Scientist: The target is a DUF5615 domain-containing protein from Chloroflexota, possibly just one domain of it.

Target sequence: MKEEDNKTPPKLLLDEHIWLYLAKLLREQGFDVTHVNEVDLVATPDNKIMEYAISKKMAVVTFNIKDYIPLAIQYVEDGKEHYGVVVSKELSRGELQKRVIKLLKNVTAEELMNSVRYL

Starting nanobody, numbered sequentially along the chain: QVQLQESGGGLVQPGGSLRLSCAASGTISDILLMGWYRQAPGKERELVASISDRGKTNYAESVEGRFTISRDNVKNTLYLQMNSLKPEDTAMYYCRDFFGGSWGQGTQVTVSS

This is the structural model for those sequences.
Amino acid sequence: MKEEDNKTPPKLLLDEHIWLYLAKLLREQGFDVTHVNEVDLVATPDNKIMEYAISKKMAVVTFNIKDYIPLAIQYVEDGKEHYGVVVSKELSRGELQKRVIKLLKNVTAEELMNSVRYL
Amino acid sequence: QVQLQESGGGLVQPGGSLRLSCAASGTISDILLMGWYRQAPGKERELVASISDRGKTNYAESVEGRFTISRDNVKNTLYLQMNSLKPEDTAMYYCRDFFGGSWGQGTQVTVSS
């Protein structure tokens, strides 16, 4: 059924302030999760992080609400697409892991396209 | 959580016009980005038009010049004015808050002789 074919979990790119080991933990559970440290994007401007994420069809996960919400909106305003931005205030490692897993299990890549979600 | 409900679809001849409405259960002035998607049979959903809280609009190339998106923050309603309709515009039309909403039921637009 077509709707079941669109239940693919989003691919995630975790920004530099997110717990690095989380990406490995989630990959061991079968999710497609990358940390910016693993692709040499530490200390990289937000617009370049977004360009990379788009090139790999990934949603960005970040604690930087102030910078990423306007950036995500500007993409759509400019007629450009993105694969989603997931924002949160800082969380403990355990709470972060719980919420990211919940996102991966309950939100599809299609649902996240061009959107912003709070974690 | 704002709930959105689409209306205004129907059957129309080529060259005709329709106005779609998307009524919100709450205040839309706080919604930073809204838009319309459509899905034709056997195709993926595609973004048709978007409008930010600052009023900046964007349109898919296939509808630019024919469709106009607008929002009325007093009536809490998003609109899509569709002019010069073509058979290729036949689809289920969905309105969306880009901040995390699931897809609603949509409103059917059929353009046929």

Colleague: All structures and outcomes here are computed predictions, not measurements.

Scientist: What does G100→R do in the binder's CDR3?

Colleague: The glycine's backbone hydrogen-bonds to the backbone of target V116 and to R117, both in a strand. Predicted affinity is lower with arginine, and the mutant has no reliable pose. A long positive side chain may be hard to fit beside R117, or the loop may need glycine's flexibility.

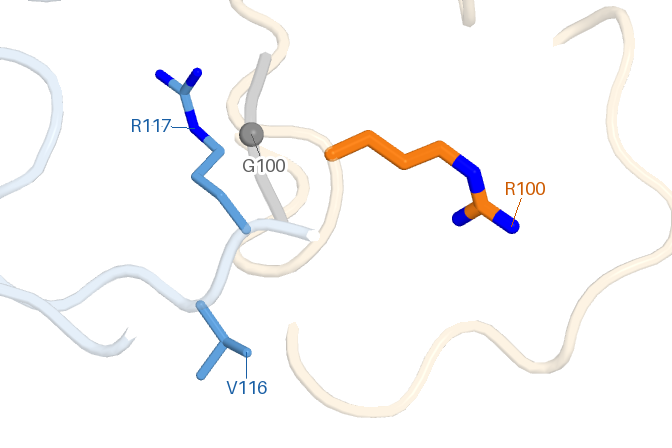
G100→R near target V116 and R117, with the old side chain in gray, the new one in orange and target residues in blue. Throughout, dashed lines are the polar contacts of just the one model drawn; only those that persist from model to model count as bonds in the text.

Scientist: Binder S52, in CDR2, hydrogen-bonds to E77 on a target helix and rests against it. How about S52→T?

Colleague: That is a large predicted loss, with no dependable placement of the binder. Threonine keeps the hydroxyl, but its branch next to the backbone may disturb the local geometry.

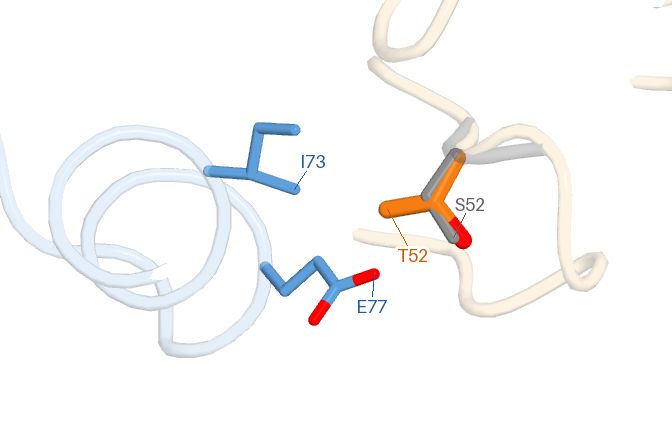
S52→T laid onto the earlier design's pose, with target I73 and E77.

Scientist: And G101→Q, in the binder's CDR3?

Colleague: G101 only grazes target R117. The mutant is far inferior by the score and cannot be placed with confidence. Glycine can adopt backbone angles that other residues resist, so its value may lie in shaping the loop.

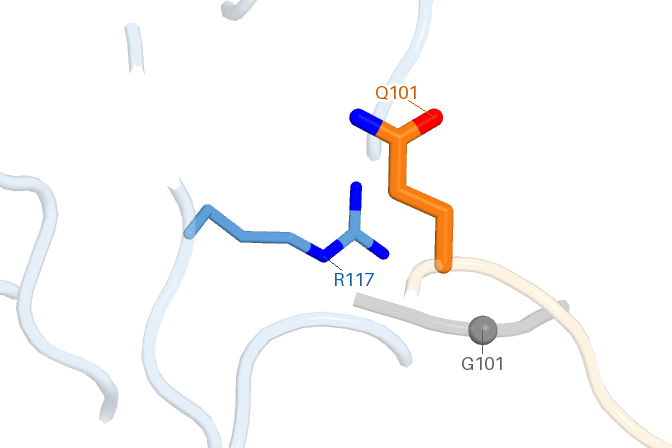
G101→Q beside target R117.

Scientist: Binder N58, in CDR2, just brushes target V76, E77, D78 and G79. What happens with N58→Q?

Colleague: Predicted affinity decreases sharply, and the pose becomes uncertain. Glutamine carries the same amide one carbon farther out, which may be awkward here, though such faint contacts hardly explain the size of the drop.

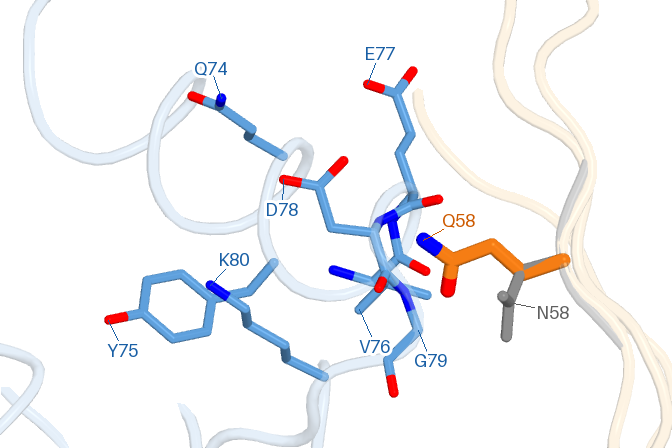
N58→Q laid onto the earlier design's pose, with the target stretch from Q74 to K80.

Scientist: What about S52→K, replacing the binder serine that hydrogen-bonds to target E77?

Colleague: It is expected to hurt badly, and no trustworthy pose emerges. Lysine could in principle pair with the glutamate, so a positive charge alone does not seem to be enough in this setting.

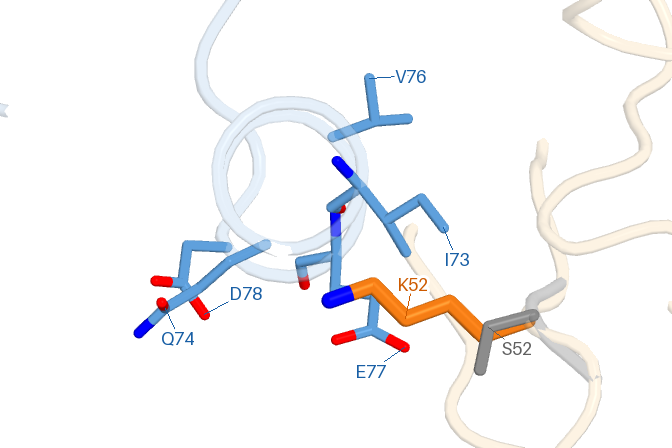
S52→K laid onto the earlier design's pose, with target I73, Q74, V76, E77 and D78.

Scientist: N58→S puts a smaller residue where the binder skims target V76 through G79. How does it fare?

Colleague: Predicted affinity is much lower, again without a settled pose. Both a longer and a shorter polar side chain do poorly, which suggests that the exact shape matters.

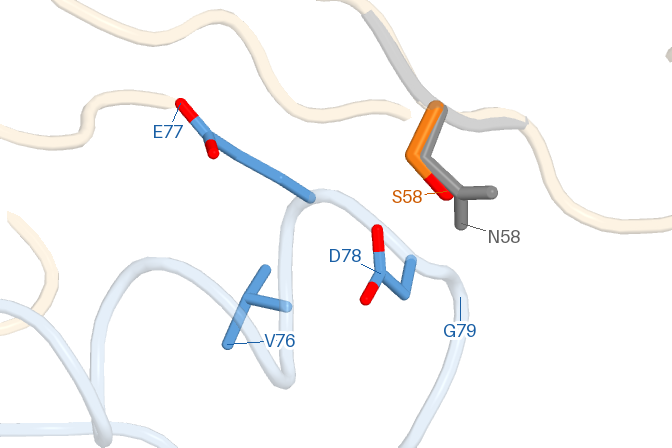
N58→S laid onto the earlier design's pose, with target V76 through G79.

Scientist: Binder F99, in CDR3, lies against target I69, I73 and V116. What does F99→M give?

Colleague: A predicted gain, so this mutant becomes the working design. Methionine keeps the contacts with I69 and V116 and gives up I73. Its flexible, nonpolar chain may settle comfortably between the helix and the strand, although the contacts alone don't show why it would beat the ring.

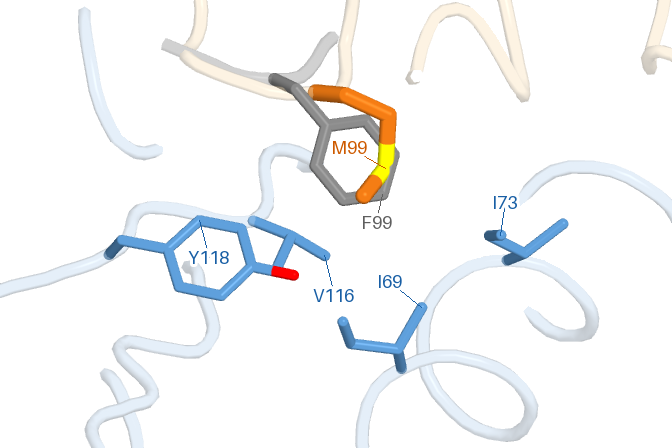
F99→M with target I69, I73, V116 and Y118.

Scientist: With M99 in place, what about K56→R in the binder's CDR2?

Colleague: The lysine leans on target E77 and forms a salt bridge with D78. Predicted affinity is essentially unchanged, so the working design keeps K56. Arginine still leans on E77 and moves the salt bridge to it, while binder N58 gains contact with target G79. Trading one acidic partner for its neighbor is probably an even exchange.

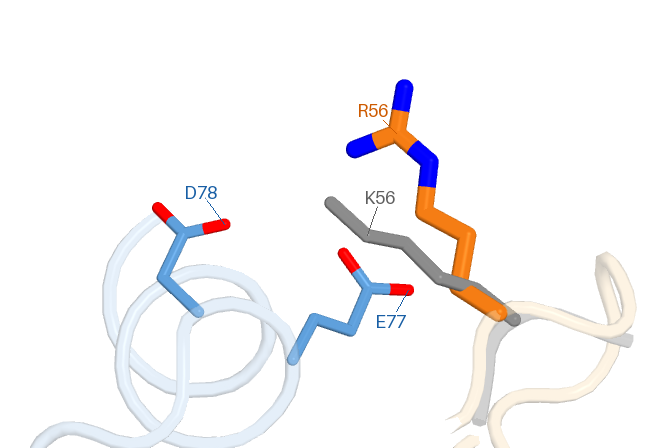
K56→R with target E77 and D78.

Scientist: Binder R96, in CDR3, hydrogen-bonds to the backbone of target E111 and M113. What is the effect of R96→I?

Colleague: By the score it is far inferior, and the binder has no convincing placement. Arginine can reach and donate hydrogen bonds to backbone carbonyls where a helix gives way to a loop. Isoleucine is short and has no side-chain donor, so it likely removes an anchor.

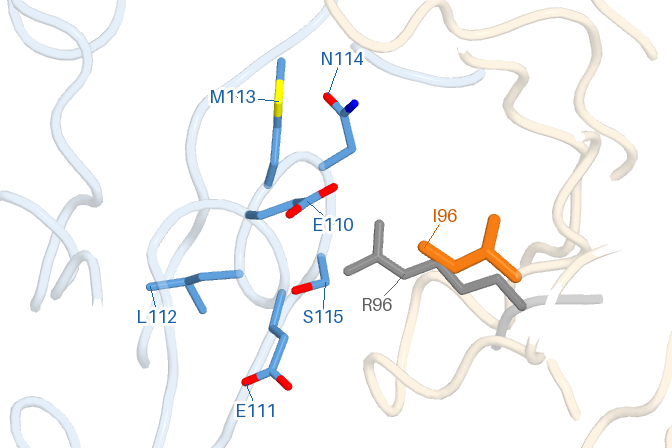
R96→I with the target stretch from E110 to S115.

Scientist: In the binder's CDR1, L32 sits against target I73. What about L32→S?

Colleague: Predicted affinity falls steeply, leaving the pose unresolved. A small polar serine would be a poor substitute for leucine in covering that hydrophobic part of the helix.

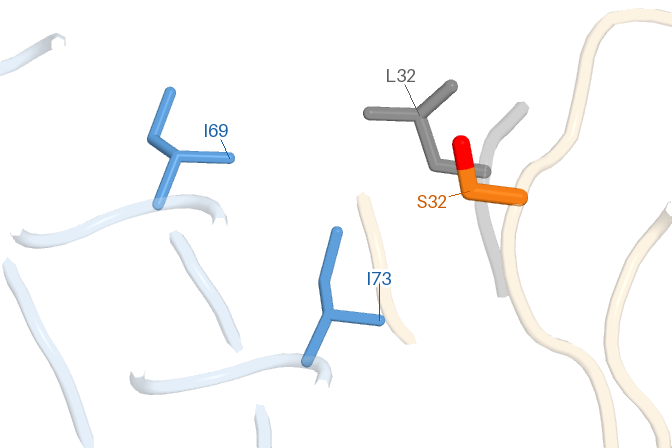
L32→S with target I69 and I73.

Scientist: N58→G removes the binder side chain that lightly touches target V76 through G79. What follows?

Colleague: A large predicted loss, with no reliable pose. The position seems to contribute more than its light contacts imply, perhaps by supporting the shape of CDR2, which glycine could loosen.

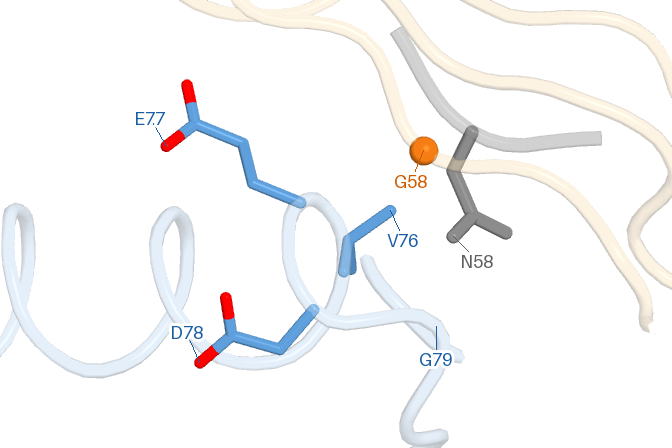
N58→G with target V76 through G79.

Scientist: In the working design, binder G101 has only glancing contact with target E111, S115 and R117. How does G101→T compare?

Colleague: It is expected to hurt. Threonine hydrogen-bonds to R117 and presses against it, but neighboring binder G100 loses its backbone hydrogen bonds to both V116 and R117. The new contact apparently fails to make up for the disturbed pairing along the target strand.

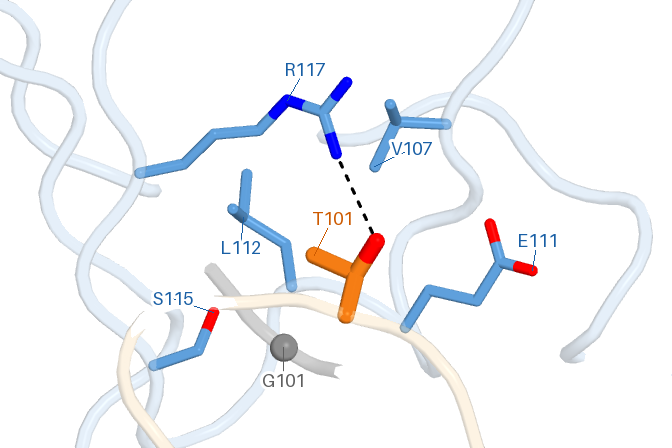
G101→T with target V107, E111, L112, S115 and R117.

Scientist: And L32→V, at the binder leucine that meets target I73?

Colleague: Predicted affinity decreases, though less severely than with serine. Valine still contacts I73, but it is a carbon shorter and may cover it less well. Taken together, the two mutants suggest that both hydrophobic character and reach count here.

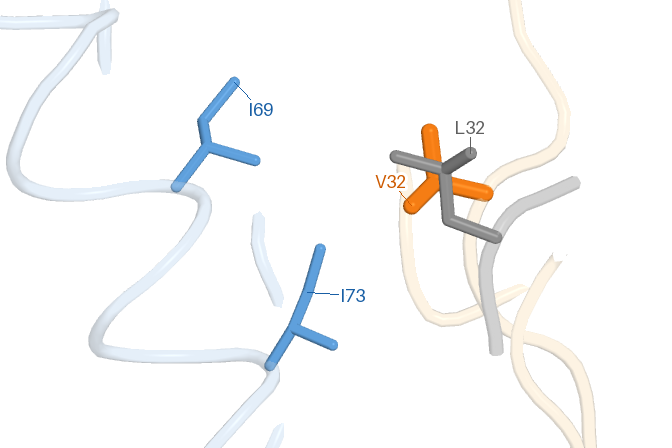
L32→V with target I69 and I73.

Scientist: Binder R54, in CDR2, makes a salt bridge with target E77. What does R54→Y do?

Colleague: The mutant is far inferior by the score, and its placement is uncertain. Tyrosine is neutral and cannot replace the charge pairing, which may be important for holding this version of CDR2 against the helix.

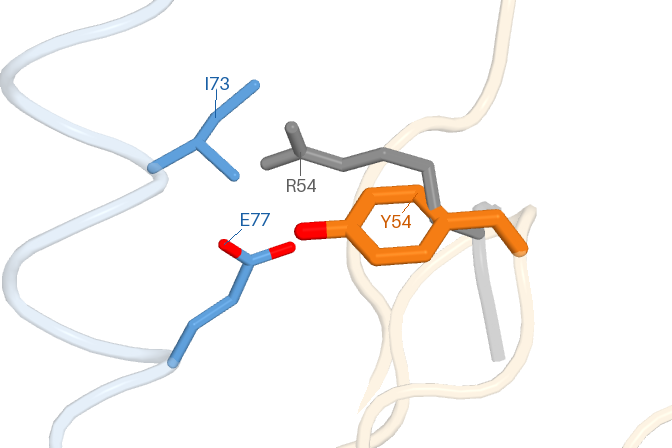
R54→Y laid onto the earlier design's pose, with target I73 and E77.

Scientist: What about S52→R, where the binder's serine touches and hydrogen-bonds to target E77?

Colleague: Predicted affinity increases, and R52 joins M99 in the working design. The arginine forms a salt bridge with E77, and other contacts rearrange. Binder K56 now makes a salt bridge with E77 instead of leaning on it, and binder F98 gains contact with target V76. Meanwhile, binder R54 loses its bridge to E77, and binder Y37 its hydrogen bond to target N114.

Arginine's broad, flat charged group may engage the glutamate in a way lysine cannot. The lysine mutant had F99 rather than M99, however, so the comparison is imperfect.

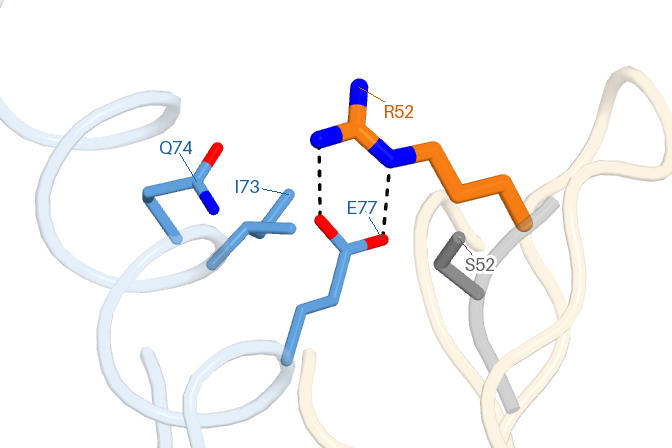
S52→R with target I73, Q74 and E77.

Scientist: Binder N58 now rests directly on target E77. How does N58→T fare?

Colleague: Its predicted affinity is higher, so T58 is carried forward. Threonine rests on E77 too, and the contacts offer no clear explanation. Its compact, branched side chain may steady this part of CDR2. Glutamine, serine and glycine all appeared before R52, so the benefit could also depend on the rearranged surroundings.

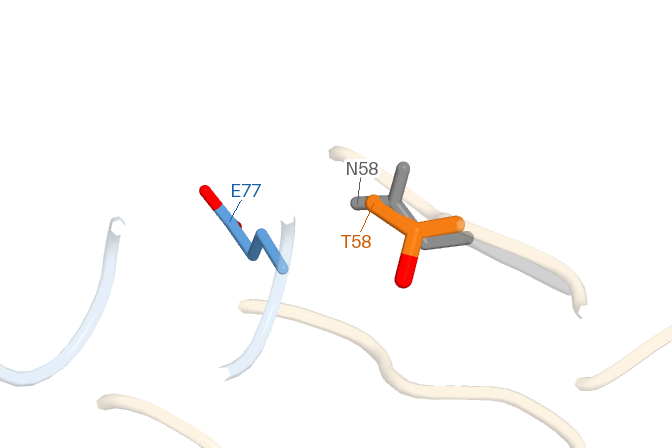
N58→T beside target E77.

Scientist: G101→A adds just a methyl group where the binder grazes target E111, S115 and R117. What is the outcome?

Colleague: It is a predicted loss, and G101 stays. Alanine makes the same faint contacts, so they don't account for the difference. With glutamine and threonine also disfavored, the likeliest reading is that the loop needs glycine's backbone freedom or its lack of bulk.

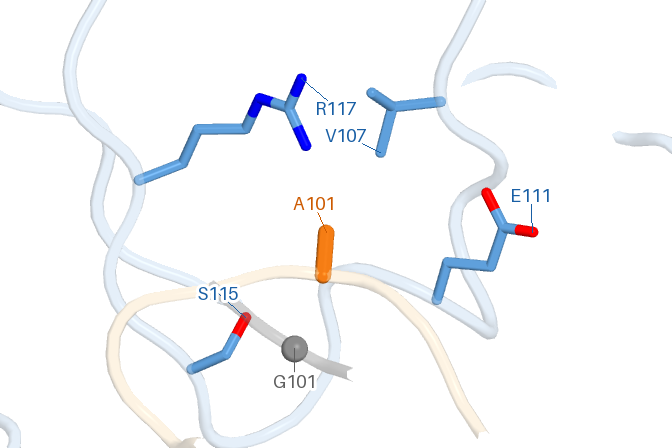
G101→A with target V107, E111, S115 and R117.

Scientist: Binder M99 contacts target I69 and V116. What happens with M99→F, restoring the starting residue?

Colleague: The two are about level by the score, and the working design keeps methionine. Phenylalanine holds both contacts and regains I73. Methionine's earlier advantage therefore seems to depend on context: with R52 and T58 present, either hydrophobic residue serves.

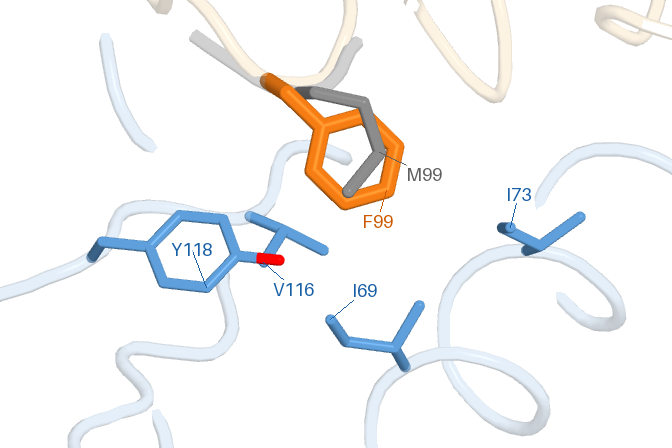
M99→F with target I69, I73, V116 and Y118.

Scientist: Which design is best overall?

Colleague: The one carrying S52→R + N58→T + F99→M. It is far superior to the starting nanobody by the score, although its predicted interface has only moderate confidence.

Final sequence: QVQLQESGGGLVQPGGSLRLSCAASGTISDILLMGWYRQAPGKERELVASIRDRGKTTYAESVEGRFTISRDNVKNTLYLQMNSLKPEDTAMYYCRDFMGGSWGQGTQVTVSS

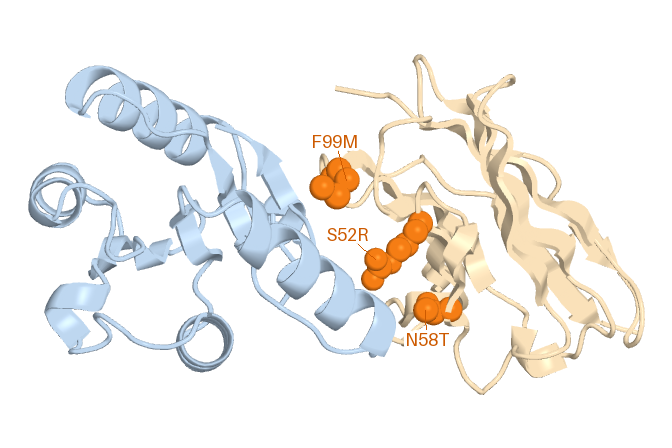
The whole final complex, with the target in pale blue, the binder in pale orange and the side chains that differ from the start as orange spheres.

Scientist: So what does this target want from a binder?

Colleague: The predictions favor hydrophobic cover for target I69, I73, V76 and V116. Binder L32 covers I73 and does better than a shorter or polar residue, while position 99 takes methionine or phenylalanine against I69 and V116. Binder L33 and F98 meet V76, though no mutant tests them.

Around target E77, they favor positive side chains of the appropriate shape: arginine at binder position 52 and lysine or arginine at 56, with threonine alongside at 58. Binder R54 is worth keeping, since tyrosine there is predicted to hurt, although that comparison precedes R52.

In CDR3, they favor binder R96 donating hydrogen bonds to the backbone of target E111 and M113, with the backbones of binder F98 and G100 bonding to target V116 and R117, respectively.

The changes they disfavor are replacing the glycines at binder positions 100 and 101, removing the donor at 96, shrinking L32, and placing threonine or lysine at 52 or glutamine, serine or glycine at 58. An added side-chain contact is also best avoided when it costs backbone hydrogen bonds to the target strand.